Side-chain preferences of a minibinder against a Nocardia resolvase-like protein

A tryptophan, its broad indole ring carried on a helix among mostly polar neighbours, is the most distinctive residue of this site on a resolvase-like protein from Nocardia. The binder set against it is a minibinder of 94 residues. All structures and outcomes described here are computed predictions, and none has been measured.

Target sequence: MPMKPPAIGYLRRDISGVAQSWDETQIRSLAERLGYRFTKTVAFSDRTTDPLGRLLDVVAATSAAAVVMPSLAHLGDDFPHTLLAACDIVTVAPEVTHTRTAPALPA

Starting binder: NDEVNELDLTPDQRIMGLFARVLIRMPNMPDRRGERALRRAVAQLGGNKALMRLVLRKLRELLRAVIEDPTPEAEKEIRAIRQMIRAVERRLRQ

Here is the predicted structure of the unmutated complex.
């Protein structure tokens, strides 16, 4: 009975640009190679409001153990520690898994 | 929210996706089928040098990743990536 943890993909269309189909393919391939059950890719743009909140909503709705993305650049300038508190963050290039942190104390 | 997969992709985005799919499949194809698929993908580049350079950048990034995290299949993957790089480099010089 397979018990693969779910994963979602994430990218910014304005960052991937011409490479969007490439990035989507690499995200799925990496997630599957690492043993996740890949469910879907979430694609935001520079016009998406509250992108972190919306991404966290998808993580919760899918019970994702990981979010897989082309690079950390898709998360913007700051590393979103609230996302890492909810799941692993996996990048394709460089190929790195940022392990989920323990939940931070409530602020 | 899924969903870019309902939007029309640009021709350049389709070509990038084609290269990504060839890359994923080529290590496990018979050599003739893989070479044919690569030739068709390279032909789609036409004279678009910017797209050729983007394909090369992505291939080189992936080559580094495969070398740094070797699997039992890494040799096939490295060979396929290098074949694709050489084919695109040859096209870029034209």
């Amino acid at each position: 009975m397979p018990m693969k943890p779910p994963a979602i993909g994430y990218l910014r269309r304005d960052i991937s640009g011409v490479a969007q189909s490439w990035d989507e393919t690499q995200i799925r391939s990496l997630a599957e190679r690492l043993g996740y059950r890949f469910t879907k890719t979430v694609a935001f743009s520079d016009r998406t409001t509250d992108p972190l909140g919306r991404l966290l909503d998808v993580v919760a709705a899918t019970s994702a153990a990981a979010v897989v993305m082309p690079s950390l650049a898709h998360l913007g300038d700051d590393f979103p520690h609230t996302l890492l508190a909810a799941c692993d963050i996996v990048t394709v290039a460089p190929e790195v898994t940022h392990t989920r942190t323990a939940p931070a104390l409530p602020a | 929210n899924d969903e870019v997969n309902e939007l029309d992709l640009t021709p350049d985005q389709r070509i990038m996706g084609l290269f990504a799919r060839v890359l994923i499949r080529m290590p496990n194809m018979p050599d003739r089928r893989g070479e044919r698929a690569l030739r068709r993908a390279v032909a789609q580049l036409g004279g678009n040098k910017a797209l050729m350079r983007l394909v090369l950048r992505k291939l080189r990034e992936l080559l580094r990743a495969v070398i740094e995290d070797p699997t039992p299949e890494a040799e096939k993957e490295i060979r396929a990536i290098r074949q694709m790089i050489r084919a695109v480099e040859r096209r870029l010089r034209q």

In the starting model this tryptophan, Trp22, is surrounded by Met16, Phe19, Ala20 and Leu23 of the binder's first helix and Lys58 and Leu59 of its third. Nearby, a target loop presents Val18 to binder residues Gln13, Met16 and Leu54. Each mutant is compared with its parent, the best design up to that point.

The first swap, A20T, alters a binder alanine lying against target Trp22 and Thr25. The predicted result is a severe impairment. No reliable pose emerges, possibly because the branched threonine needs more room than the alanine's methyl group occupies.

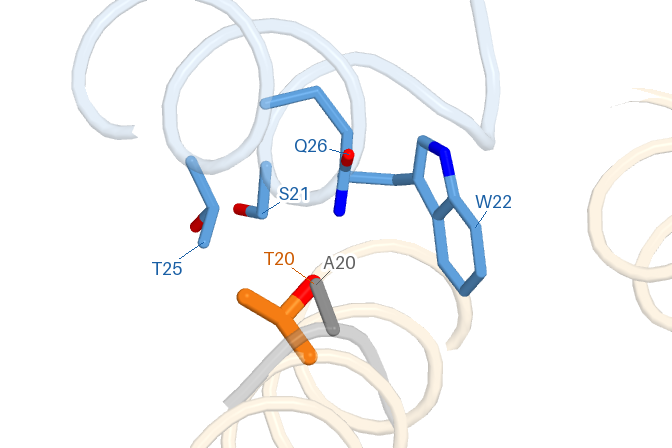
A20T is laid onto the parent's pose near target Ser21, Trp22, Thr25 and Gln26, with the old side chain gray, the new one orange and target residues blue. These views use one predicted model apiece and draw its polar contacts as dashes; the text goes by what most predictions agree on, which may be fewer bonds.

L51P replaces a leucine in the binder's third helix that only grazes target Val18. Following this swap, the target is expected to be bound far worse than by the parent. The mutant cannot be placed with confidence. Proline lacks a backbone amide hydrogen and may distort the helix, although loss of the leucine itself could matter as much.

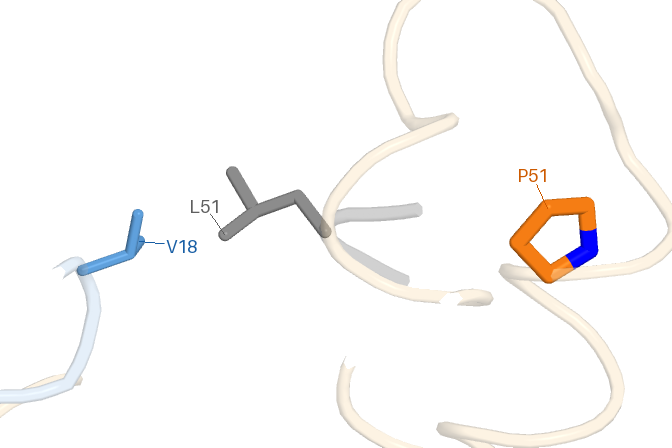
L51P is laid onto the parent's pose beside target Val18.

E61Q removes the charge from a third-helix glutamate that has no lasting contact with the target. Predicted binding is essentially unaffected. The glutamine also stays clear of the target, so the charge seems to matter little, and the parent is retained.

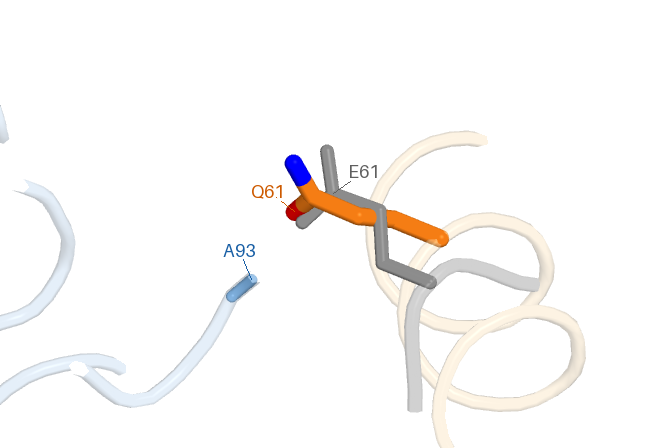
E61Q is shown with target Ala93.

A20L returns to the binder alanine resting on target Trp22 and Thr25. This swap greatly weakens modelled binding and leaves no dependable pose. Since polar threonine and nonpolar leucine fare alike, size is the likely difficulty.

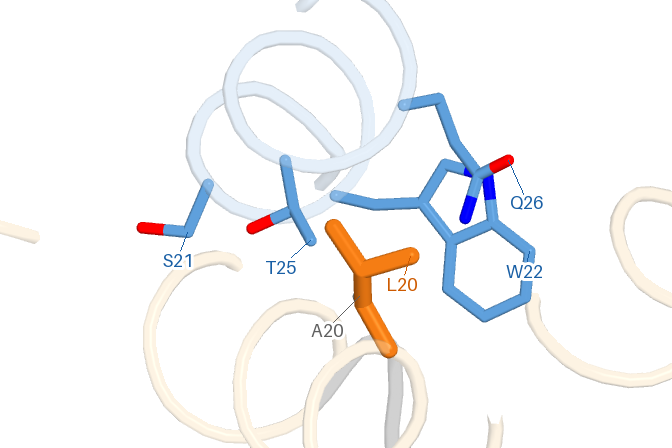
A20L is laid onto the parent's pose near target Ser21, Trp22, Thr25 and Gln26.

D2H changes an aspartate in the binder's N-terminal loop that forms a salt bridge with target Lys40. Bearing this swap, the binder is predicted to bind with about the same strength. The histidine merely brushes target Val42, which suggests that the bridge contributes little. The swap is not kept.

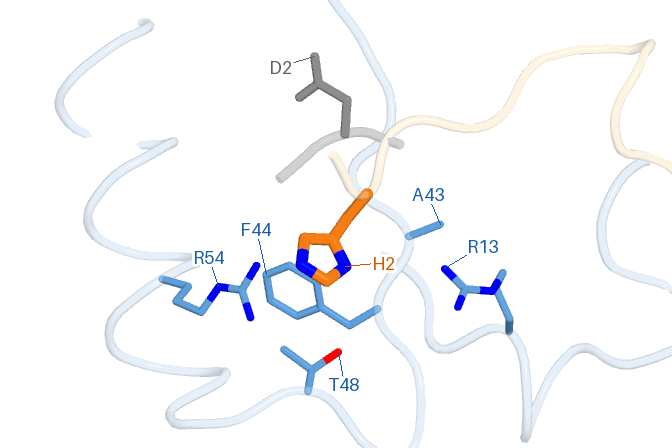
D2H is shown with the parent laid onto the new pose, near target Arg13, Ala43, Phe44, Thr48 and Arg54.

L51K puts a charge in place of the binder leucine at the edge of target Val18. This mutant falls far below the parent in computed binding, and its placement is uncertain. Lysine suits helices, so helix breaking cannot readily explain both results at this position. More probably, the leucine supplies hydrophobic packing that supports the binder's own fold.

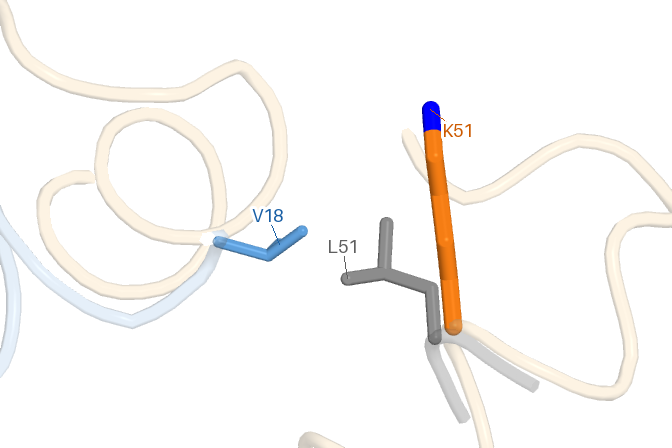
L51K is laid onto the parent's pose beside target Val18.

D12M exchanges a first-helix aspartate that makes only glancing contact with target Val18. The prediction is a large impairment, again without a trustworthy pose. So faint a contact does not explain the loss, though an aspartate near the start of a helix can help stabilise it.

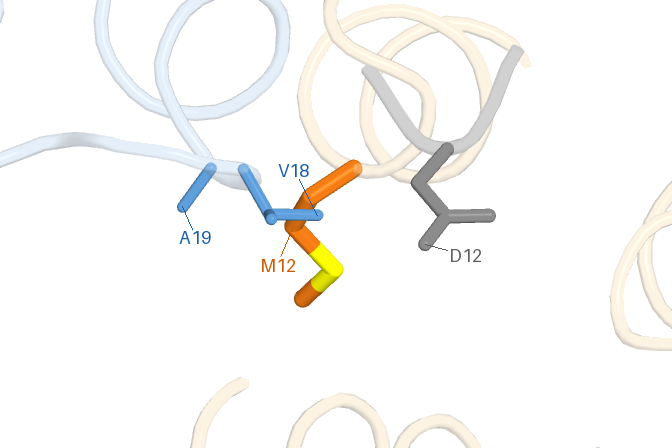
D12M is laid onto the parent's pose near target Val18 and Ala19.

L9F replaces a binder loop leucine that scarcely reaches target Ser21. With this swap, the target is expected to be bound better than by the parent. The phenylalanine lies against target Gln20 and Ser21, and binder Lys58 gains contact with target Ala19. The ring plausibly covers surface that leucine could not, and this mutant becomes the parent.

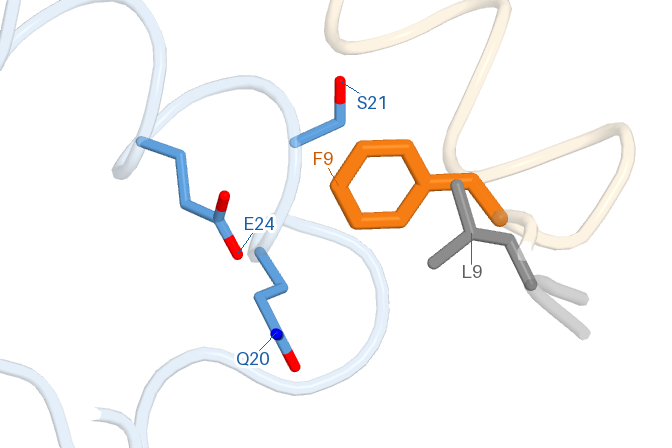
L9F is shown with target Gln20, Ser21 and Glu24.

D69N neutralises a binder loop aspartate lying just within reach of target Glu95. Predicted binding improves. The asparagine touches Glu95 just as lightly, so the gain may come from relieving repulsion between like charges. The swap is carried forward.

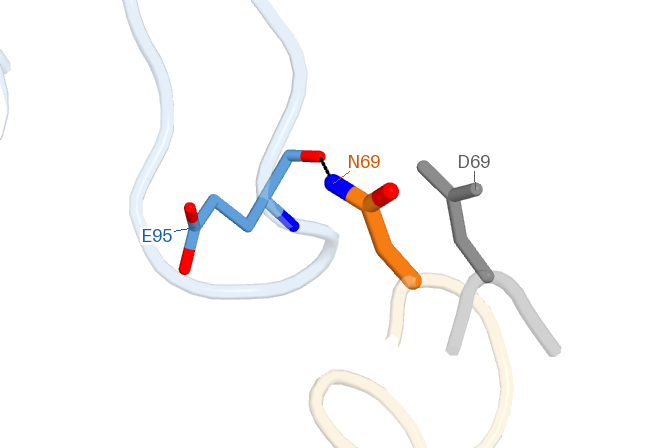
D69N is shown with target Glu95.

I24S shortens a first-helix isoleucine that, in the current parent, rests on target Thr25 and Ser29. The swap weakens modelled binding. Serine makes no persistent contact, and the binder also loses the salt bridge from its Asp2 to target Arg54 and the packing of its Lys58 against target Ala19. A new backbone hydrogen bond between binder Gln13 and target Ser21 apparently cannot compensate for the missing packing, and isoleucine stays.

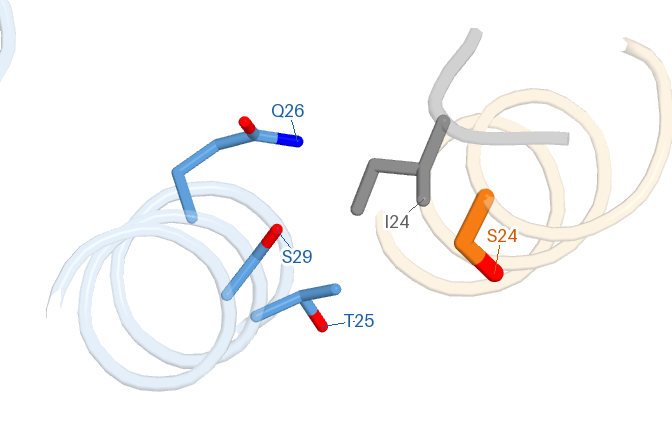
I24S is shown with target Thr25, Gln26 and Ser29.

E68S alters a third-helix glutamate that does not regularly meet the target. Carrying it, the binder has roughly unchanged predicted strength. Serine is equally uninvolved, and an added contact between binder Val4 and target Ala43 brings no evident benefit. The parent stands.

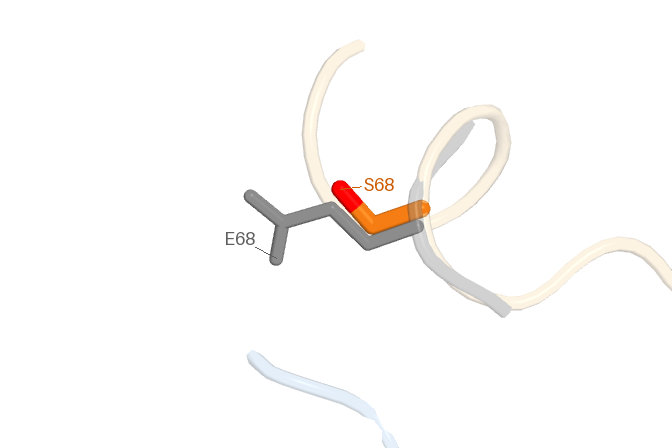
E68S is shown with no target residue near enough to be drawn.

A65V enlarges a third-helix alanine that skims target Val92 and Pro94. This mutant outperforms the parent in computed binding. The valine settles against target Ala93, as does binder Glu61. The added nonpolar bulk probably closes a gap to this target loop, and the swap is kept.

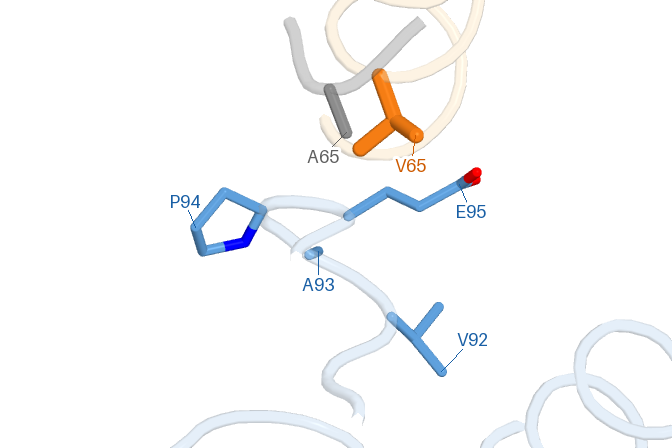
A65V is shown with target Val92, Ala93, Pro94 and Glu95.

L62S replaces a third-helix leucine in marginal contact with target Gln26. The modelled outcome is an improvement. Serine lightly touches target Trp22 and Gln26, while binder Asp2 loses contacts it makes in the parent with target Phe44 and Arg54. These changes do not clearly explain the gain, although a smaller side chain may ease crowding near the tryptophan. This mutant becomes the parent.

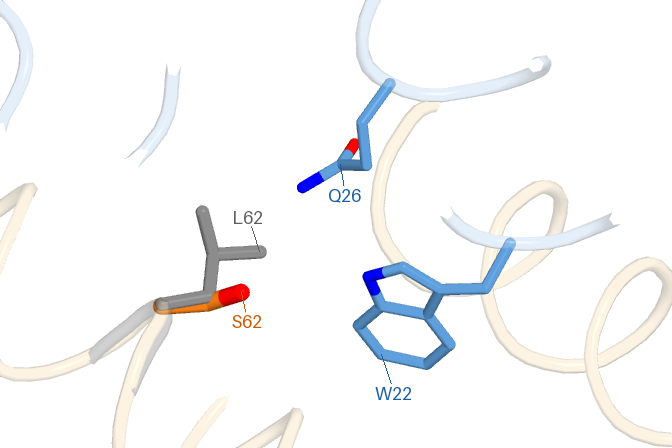
L62S is shown with target Trp22 and Gln26.

Q13W changes the first-helix glutamine that hydrogen bonds to the backbone of target Gly17 and leans on Val18. After this swap, the target is expected to be bound far worse than by the parent. The binder adopts a different pose, in which its new tryptophan has backbone hydrogen bonds with target Gln26 and Ser29 and lies against Arg33, Val92 and Glu95. The bulky ring presumably cannot reproduce glutamine's fit at the loop, and glutamine is retained.

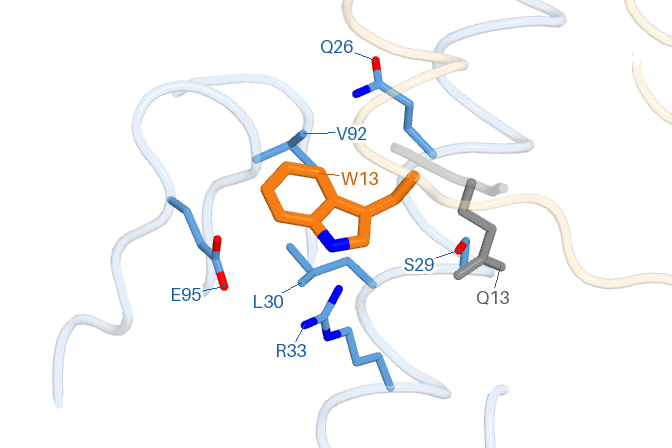
Q13W is shown with the parent laid onto the new pose, near target Gln26, Ser29, Arg33, Val92 and Glu95.

F9E places an acid where the binder's phenylalanine covers target Gln20 and Ser21. Predicted binding is about the same. The glutamate hydrogen bonds to Ser21, which also gains a backbone hydrogen bond with binder Gln13, and binder Asp2 regains target Phe44 and Arg54. These contacts seem to offset the lost ring, but the parent keeps phenylalanine.

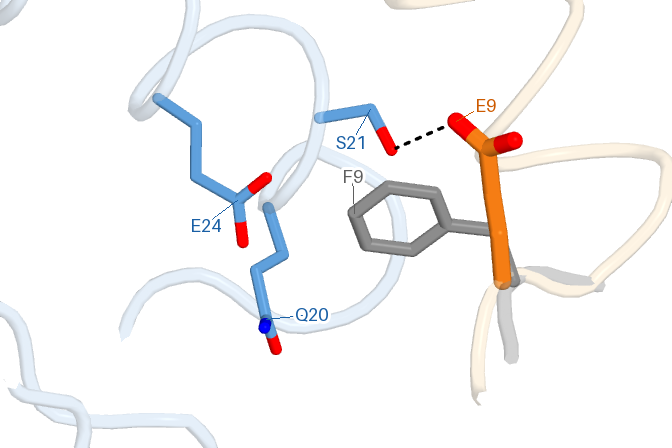
F9E is shown with target Gln20, Ser21 and Glu24.

L23A trims a first-helix leucine that sits against target Trp22. The swap leaves modelled binding essentially unchanged and is not adopted. Alanine has no stable contact with the target, while binder Asp2 again picks up target Phe44 and Arg54. Either this leucine contributes little or those distant contacts make up for it.

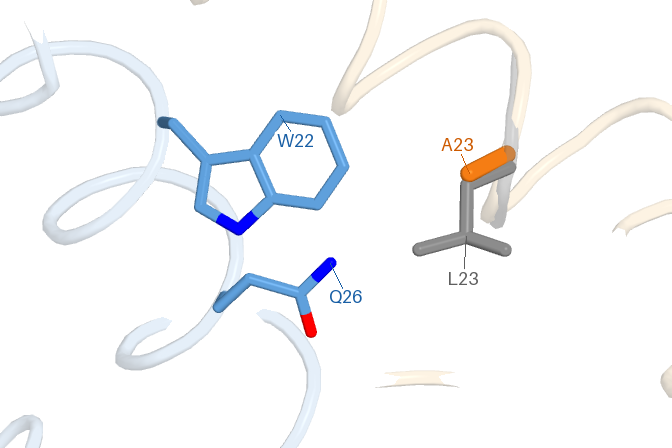
L23A is shown with target Trp22 and Gln26.

The best design overall combines L9F, L62S, A65V and D69N. It has a confidently modelled interface and is predicted to bind far better than the starting binder.

Final binder: NDEVNELDFTPDQRIMGLFARVLIRMPNMPDRRGERALRRAVAQLGGNKALMRLVLRKLRESLRVVIENPTPEAEKEIRAIRQMIRAVERRLRQ

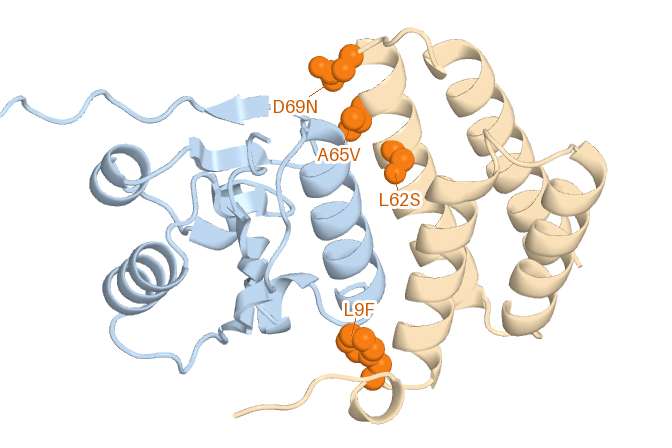
The final complex is shown with the target pale blue, the binder pale orange and the side chains introduced by L9F, L62S, A65V and D69N as orange spheres.

The predictions favour a binder that covers target Trp22 and Val18 with largely nonpolar side chains. Binder Met16, Phe19, Leu54 and Leu59 provide these, and Lys58 both flanks the tryptophan and pairs with target Asp23, although no mutant tests these positions. Along the binder's first helix, the preference is for a small alanine at position 20, a hydrogen-bonding glutamine at 13 and a substantial hydrophobic residue such as isoleucine at 24, whereas position 23 tolerates trimming. Around this centre, the models favour phenylalanine or glutamate at binder position 9 to reach target Ser21, serine at 62, valine at 65 against target Ala93, and neutral asparagine at 69 beside target Glu95. They disfavour added bulk at binder positions 13 and 20, serine at 24, and the tested replacements of Asp12 and Leu51, which appear to matter despite hardly meeting the target.